Interviewer: A tryptophan on one of the target's helices stands out at this site, amid leucines and several glutamates. The target is a gluconate 2-dehydrogenase subunit 3 family protein from unclassified Acidobacteriota, possibly a single domain of it.

The target's sequence is: MDRREAIRLLATAAGLSLVPPQLRALLREARAEVGDLPALRTLDAHQNEIVTTMAEMIIPATETPGAKAARVNEFIDLILTEWCNDEERTRFLHGLTDADARSGKLFGKDFVGCAPDQQTEILTALDDEMMREAEALKYAARDYRGSPSHPEKNFFYMMKHLTLTGYYTSQIGAEQELHFQMFPGHFDGCVPVTEATGAGE

The 81-residue minibinder starts as: DSRFKSFEEVLESVRILEKLFGDDPKILFFFLRELYRKFKKEFNSEEGKIFSDSDYREIKKRIKKIFKKYNYDPDSFFDSV

Modelled complex:
């Protein structure tokens, strides 16, 4: 996990910890109802295996449960089904096909059939491409006020965003959020000017 | 006790959802629909007597403004609730 990913993870968790308890309960309840759906509606079985594997690589089980235990794949399926238009949905599903194509070219197997270090190589390439696209957008945003500041059409950007949100709004992830909020005052002294200036970040 | 205590809490909840999820409008819309469904359910209940008809109009107006901000059509949202 690179520094930018660690910072975004911390910001997501910190943001959820500042949410009033009533709203946190609503988010958790809404998220829990995703698990009440009888079956996936957009992802087929193979696509679901790819999504589940990628989500667990983004937020792995450690001493605490990972994205698979939080059923992040079901949250992703709901968003693809109900909140994506045809172009957005097709773009995401093509990203899953692309992961298989890359895996086939490099290792002679589909993505889920690759060894963990081979899967890591695929995700590292996807993440590097996303980060280069994000950097290009930062230059454009500095020159033109209306430019997008995030690579919103990039498959892996969407995959990571859905994974982080699906995790930290789940019951399992919300419990980790509480542990994450320990000494807010101590971080205030370490953050402000260097990170706030955004010199090429 | 998950019920809204005031309409100010409802509007604050909308603002917080925008802050948390504005970078991915699809996620924002998912949670916004659930917040709106919760508001509607409470508005129609005995506890919803703390809310006025103008409160109901105001949250609808606020949600429409959010959809327009992200260049999405709010009609599908309201058809789904």
């Amino acid at each position: 996990m690179d520094r930018r990913e660690a910072i975004r993870l911390l910001a997501t968790a910190a943001g959820l910890s500042l949410v009033p308890p009533q709203l946190r309960a609503l988010l958790r309840e809404a998220r829990a109802e995703v698990g009440d759906l009888p079956a996936l509606r957009t992802l087929d079985a193979h696509q679901n295996e790819i999504v589940t594997t990628m989500a667990e690589m983004i937020i792995p089980a450690t001493e605490t449960p990972g994205a698979k235990a939080a059923r992040v794949n079901e949250f992703i399926d709901l968003i693809l089904t109900e909140w994506c238009n045809d172009e957005e949905r097709t773009r995401f599903l093509h990203g899953l096909t692309d992961a298989d194509a890359r895996s086939g070219k490099l290792f002679g197997k589909d993505f889920v059939g690759c060894a963990p270090d081979q899967q890591t190589e695929i995700l590292t390439a996807l993440d590097d491409e996303m980060m280069r696209e994000a950097e290009a957008l930062k230059y454009a945003a500095r020159d033109y006020r209306g430019s997008p500041s995030h690579p919103e059409k990039n498959f892996f950007y969407m995959m990571k965003h859905l994974t982080l949100t699906g995790y930290y709004t789940s019951q399992i992830g919300a419990e980790q959020e509480l542990h994450f909020q320990m000494f807010p005052g101590h971080f205030d002294g370490c953050v402000p000017v260097t990170e706030a200036t955004g010199a090429g970040e | 006790d998950s019920r809204f205590k005031s309409f100010e809490e409802v509007l604050e909840s909308v603002r917080i959802l925008e802050k948390l999820f504005g970078d991915d409008p699809k996620i924002l819309f998912f949670f916004l629909r659930e917040l709106y469904r919760k508001f509607k359910k409470e508005f129609n209940s005995e506890e919803g007597k703390i809310f006025s008809d103008s409160d109901y109009r105001e949250i609808k107006k606020r949600i429409k403004k959010i959809f327009k901000k992200y260049n999405y059509d709010p009609d599908s949202f309201f058809d789904s609730v």

How does it sit?

Designer: Its first helix lies along target L23, and its second meets that tryptophan, W83. No binder here has been made or assayed, so every structure and outcome is a prediction. Each candidate carries substitutions in the binder and is compared with the parent, the best design so far.

Interviewer: Does I16M+L20I+F30K reduce the predicted affinity?

Designer: Yes, sharply, and no reliable pose emerges. In the parent, I16 and L20 touch the target around V19, while F30 nestles among target A30, V34, F75, L78, I79 and W83. Burying a charged lysine there is the likeliest problem, though it isn't tried alone.

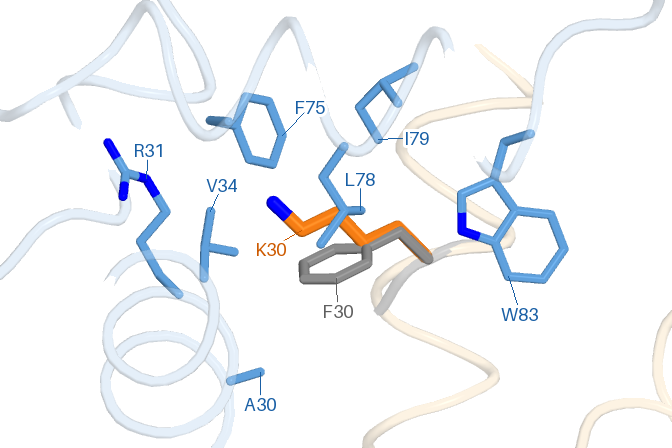
F30K overlaid on the parent's pose near target F75, L78, I79 and W83, with the old side chain gray, the new one orange and target residues blue. Dashes in these pictures mark polar contacts in a single prediction; the description keeps to bonds found in a majority of the models.

Interviewer: Does S2M+F21L+F77L cost us anything in predicted binding?

Designer: No, binding roughly holds, and the parent stays. The methionine reaches target E29, leucine 21 trades target T165 for L16, and position 77 lets go of W83. Binder F67 picks up W83, which may compensate.

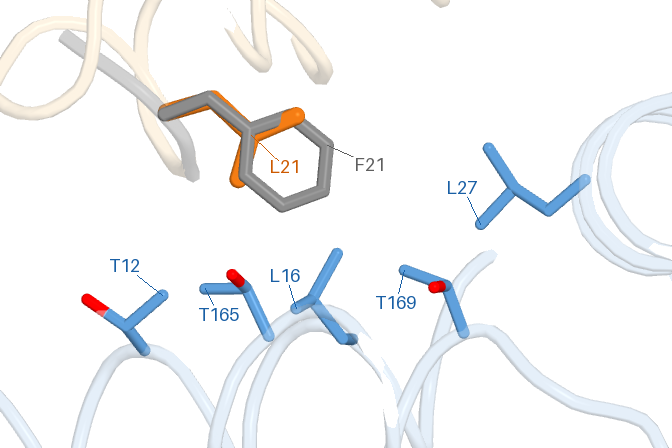
F21L with target L16, L27 and T165.

Interviewer: Say what R3Q+F21Q+Y72R does to the modelled interaction.

Designer: It loosens it. Position 3 still only brushes target Q22, but glutamine 21 gives up firm packing on target T165, and arginine 72 loses the tyrosine's hydrogen bond to target E88. Either loss could matter.

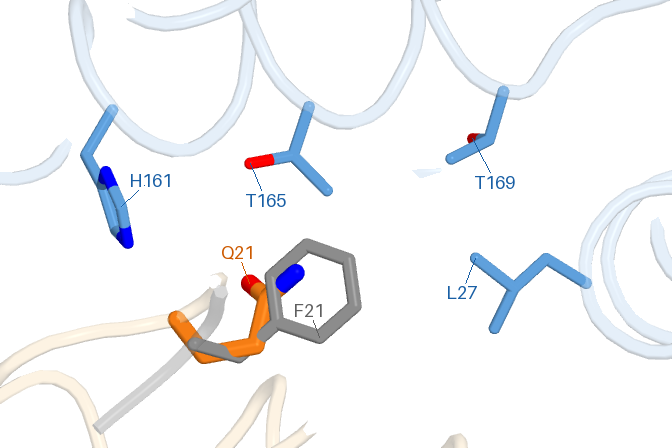
F21Q with target H161 and T165.

Interviewer: True or false: L20K+E34Q is predicted to outperform the parent.

Designer: True, and it becomes the parent. On the first helix, leucine 20 rested against target G15, L16 and V19; lysine instead hydrogen-bonds to the backbone of T12, A13 and G15. Its amine suits the carbonyls exposed where a helix ends. On the second helix, glutamine 34 keeps touching target A30 and removes a negative charge beside target E33. Both plausibly help.

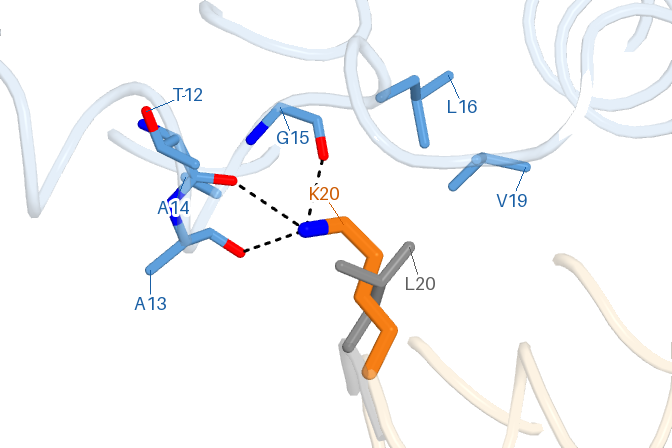
L20K with target T12, A13 and G15.

Interviewer: Does L17I+K20V+D23N lower the expected affinity?

Designer: Yes, greatly. Isoleucine 17 keeps target L27 and adds L23, and asparagine 23 settles against target H150. But valine 20 has no side-chain donor for the backbone hydrogen bonds, whose loss probably outweighs that packing.

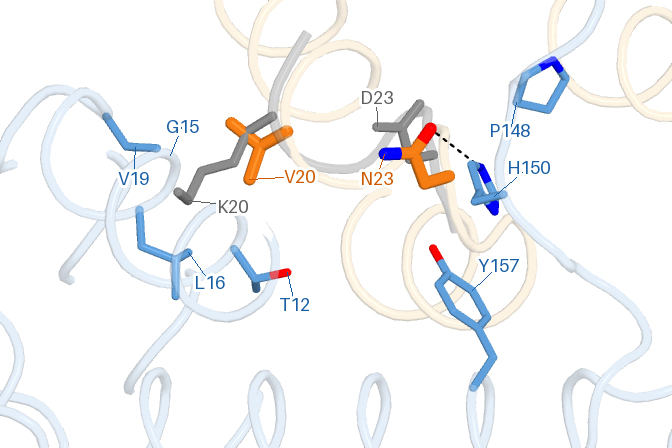
K20V and D23N with target T12, G15 and H150.

Interviewer: Is there a predicted cost to S13V+D24E+F31Y?

Designer: Yes, a large one. Valine 13 keeps target L23, and tyrosine 31 even adds a hydrogen bond to target T169. However, glutamate 24 loses the aspartate's bond to target H161, and binder K20 loses its bonds to T12 and A13. The larger side chains may nudge the first helix out of place.

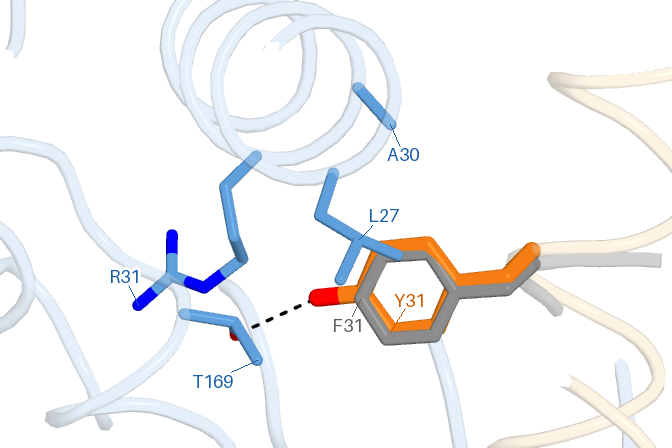
F31Y with target L27, A30 and T169.

Interviewer: Say what F21K+L35K does in the prediction.

Designer: It loosens the interaction so much that no pose is dependable. Binder F21 lay against target L16, and binder L35 against target L26. Two charges probably make poor partners for those leucines.

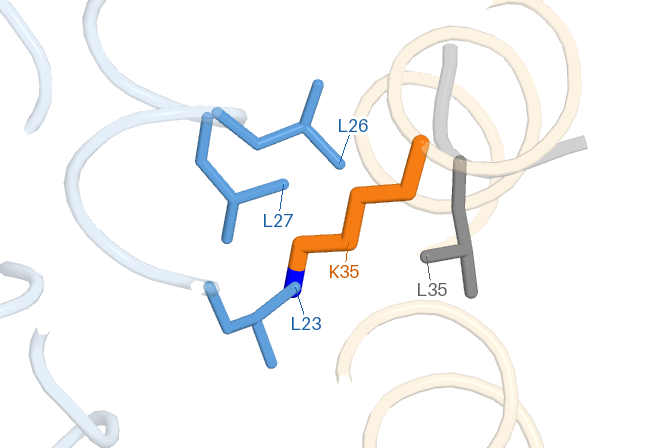
L35K overlaid on the parent's pose near target L23, L26 and L27.

Interviewer: True or false: D23L+F29Y should beat the parent.

Designer: False, it is predicted to fall far behind. The leucine, in the loop between the first two helices, packs on target H150, which the aspartate only grazed. The tyrosine keeps the phenylalanine's contact with target W83. These contacts don't explain the drop.

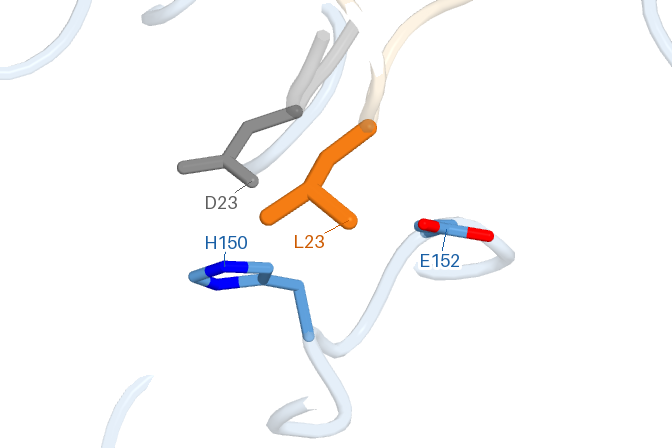
D23L with target H150 and E152.

Interviewer: Does S13A+K20L reduce the computed affinity?

Designer: Yes, it does. Alanine 13 still meets target L23, but leucine 20 offers only packing on target G15 in place of the hydrogen bonds. With glutamine 34 still present, this suggests the lysine contributed to the earlier gain, although S13A clouds the comparison.

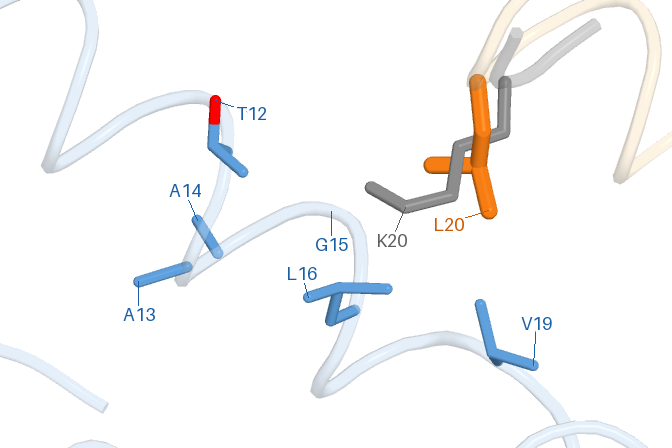
K20L with target T12, A13 and G15.

Interviewer: Does F21A+Q34E cost us predicted binding?

Designer: Yes, heavily, leaving no trustworthy pose. Alanine removes the ring that touched target L16, and glutamate restores the negative charge near target E33. The starting design docks with that glutamate, so repulsion is unlikely to be the whole story.

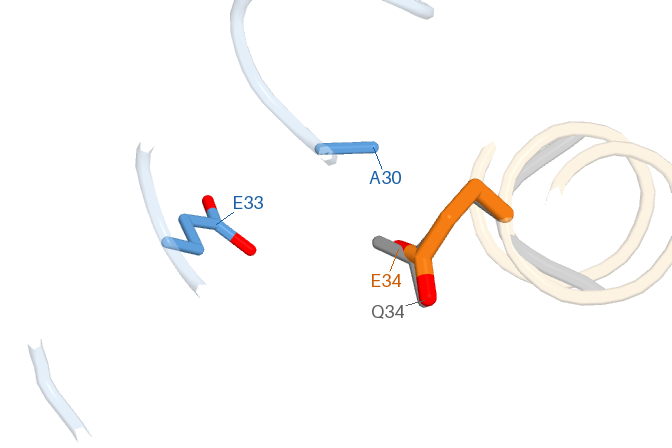
Q34E overlaid on the parent's pose near target A30 and E33.

Interviewer: Say what D24Q+R33N does to the modelled interaction.

Designer: It loosens it severely. Glutamine 24 touches target H161 without the aspartate's hydrogen bond. Asparagine 33 stays on target W83 but cannot form the arginine's salt bridge to target E82. Binder Y72 also loses target E88, so the damage seems to spread.

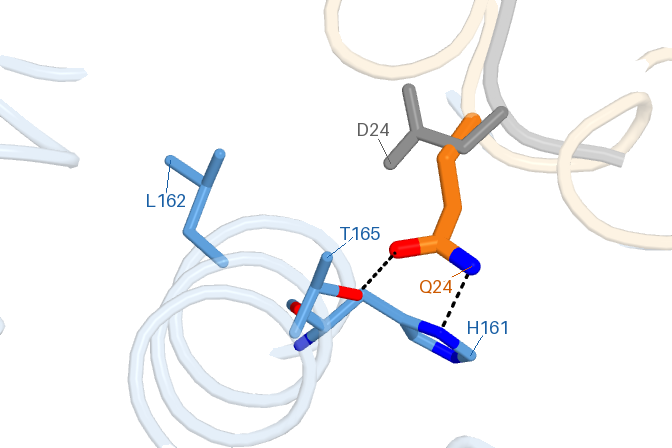
D24Q with target H161, L162 and T165.

Interviewer: True or false: F31Y+R33V+L35Y is expected to outperform the parent.

Designer: False, it does far worse and has no credible pose. All three sit on the second helix. Valine forfeits the salt bridge to target E82, while the tyrosines add bulk and hydroxyls where F31 met target L27 and T169 and L35 met target L26. Any of these could be responsible.

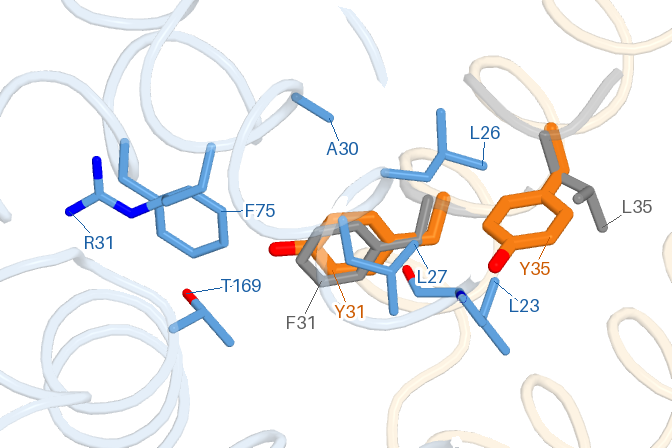
F31Y and L35Y overlaid on the parent's pose near target L26, L27 and T169.

Interviewer: Does K26Y+F67Y reduce the predicted affinity?

Designer: Yes, drastically, and the pose becomes uncertain. Binder F67 only skims target W83, but K26 runs along target I79, W83, C84 and M158 and pairs with E88. Tyrosine has neither that flexibility nor the charge, making it the stronger suspect.

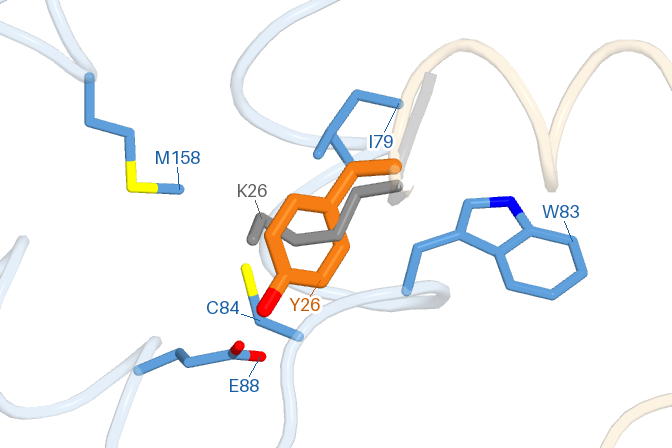
K26Y overlaid on the parent's pose near target I79, W83, E88 and M158.

Interviewer: Do we lose any computed binding with E9D+S80H?

Designer: Yes, binding is lost. Binder E9 and S80 lightly brush target Q22 and W83, respectively, and neither replacement keeps a stable contact. Such faint contacts explain little, though aspartate is generally less comfortable in a helix.

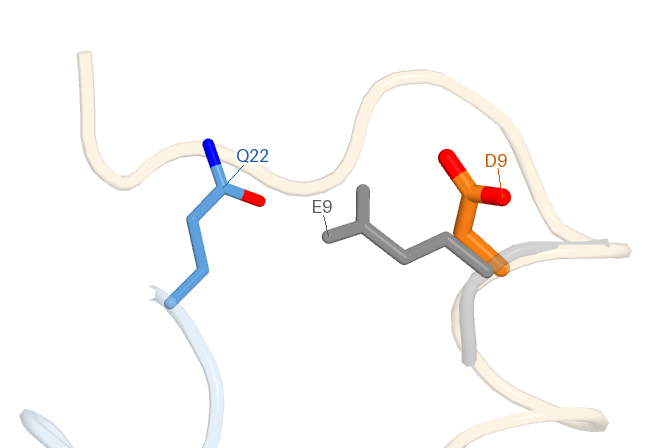
E9D with target Q22.

Interviewer: Say what K5N+F29W+K38L does in the prediction.

Designer: It weakens the interaction greatly, with no convincing pose. Binder K5 had no lasting contact, F29 lay against target W83, and K38 against target L26. A larger ring might crowd W83, but the three effects can't be separated.

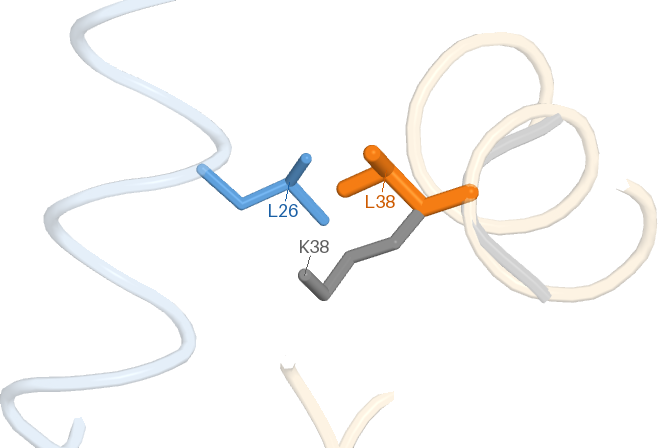
K38L overlaid on the parent's pose near target L26.

Interviewer: True or false: K5R+F21P+F67L should outperform the parent.

Designer: False, it is predicted to be far weaker and finds no reliable pose. Positions 5 and 67 had little or no target contact. Proline removes the ring from target L16 and may distort the end of the first helix.

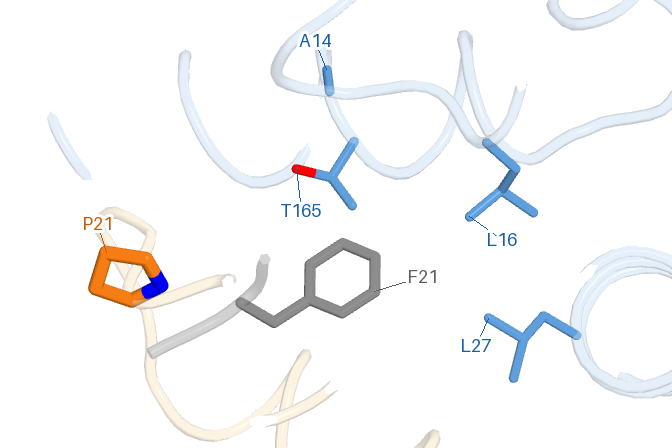
F21P overlaid on the parent's pose near target L16, L27 and T165.

Interviewer: Does S2D+D24Q+S80K reduce the predicted affinity?

Designer: No, it raises it, and this candidate becomes the parent. Position 2, previously free, gains a backbone hydrogen bond with target Q22, despite bringing a like charge near E29. Glutamine 24 trades the bond to target H161 for one to the E152 backbone and packs on Y157, M158 and H161. Lysine 80, where serine hardly reached the target, lies along E82 and W83 and bonds to the E82 backbone. D24Q fared badly alongside R33N, so its value may depend on context, and no single substitution can take the credit.

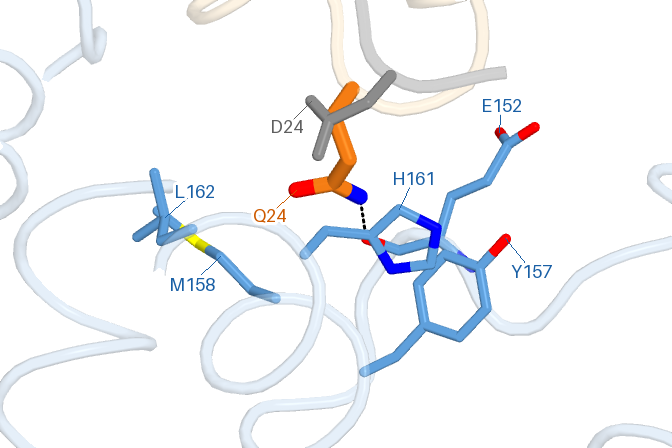
D24Q with target E152, Y157, M158 and H161.

Interviewer: Which design comes out best overall?

Designer: That one, carrying S2D+L20K+D24Q+E34Q+S80K. It has a confidently modelled interface and is predicted to bind far better than the start.

Its sequence is: DDRFKSFEEVLESVRILEKKFGDQPKILFFFLRQLYRKFKKEFNSEEGKIFSDSDYREIKKRIKKIFKKYNYDPDSFFDKV

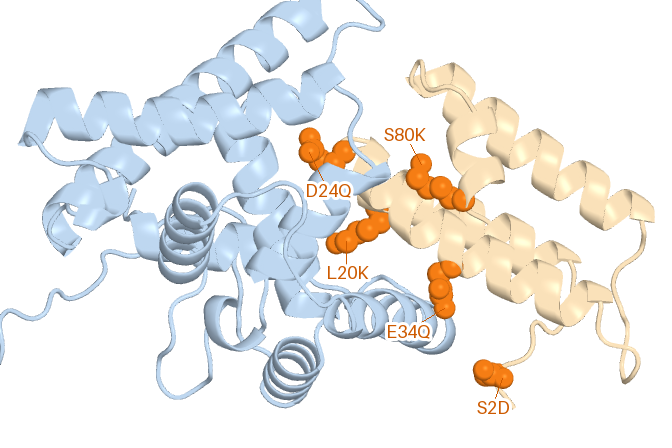
The final complex, with the target pale blue, the binder pale orange and side chains that differ from the start as orange spheres.

Interviewer: So what does this target want from a binder?

Designer: The predictions favor a hydrophobic core on the binder's second helix: F30 in the pocket beside target F75, L78 and I79, F29 on target W83, F31 on target L27, and L35 on target L26. Binder K26 supplies a long, positive side chain that reaches target E88, which binder Y72 also bonds to. Position 21 seems to want a large hydrophobic residue, phenylalanine or perhaps leucine.

Around that core, they favor long polar side chains that reach the target's backbone, namely K20, Q24 and K80, and a neutral glutamine at 34 near target E33. Arginine at 33 is worth keeping, though its salt bridge is absent from the final model.

Since substitutions always come in groups, the warnings are inferences. Avoid charges against the hydrophobic patches, bulkier rings at 29 and 31, a hydrophobic residue at 20, and small or polar residues or proline at 21.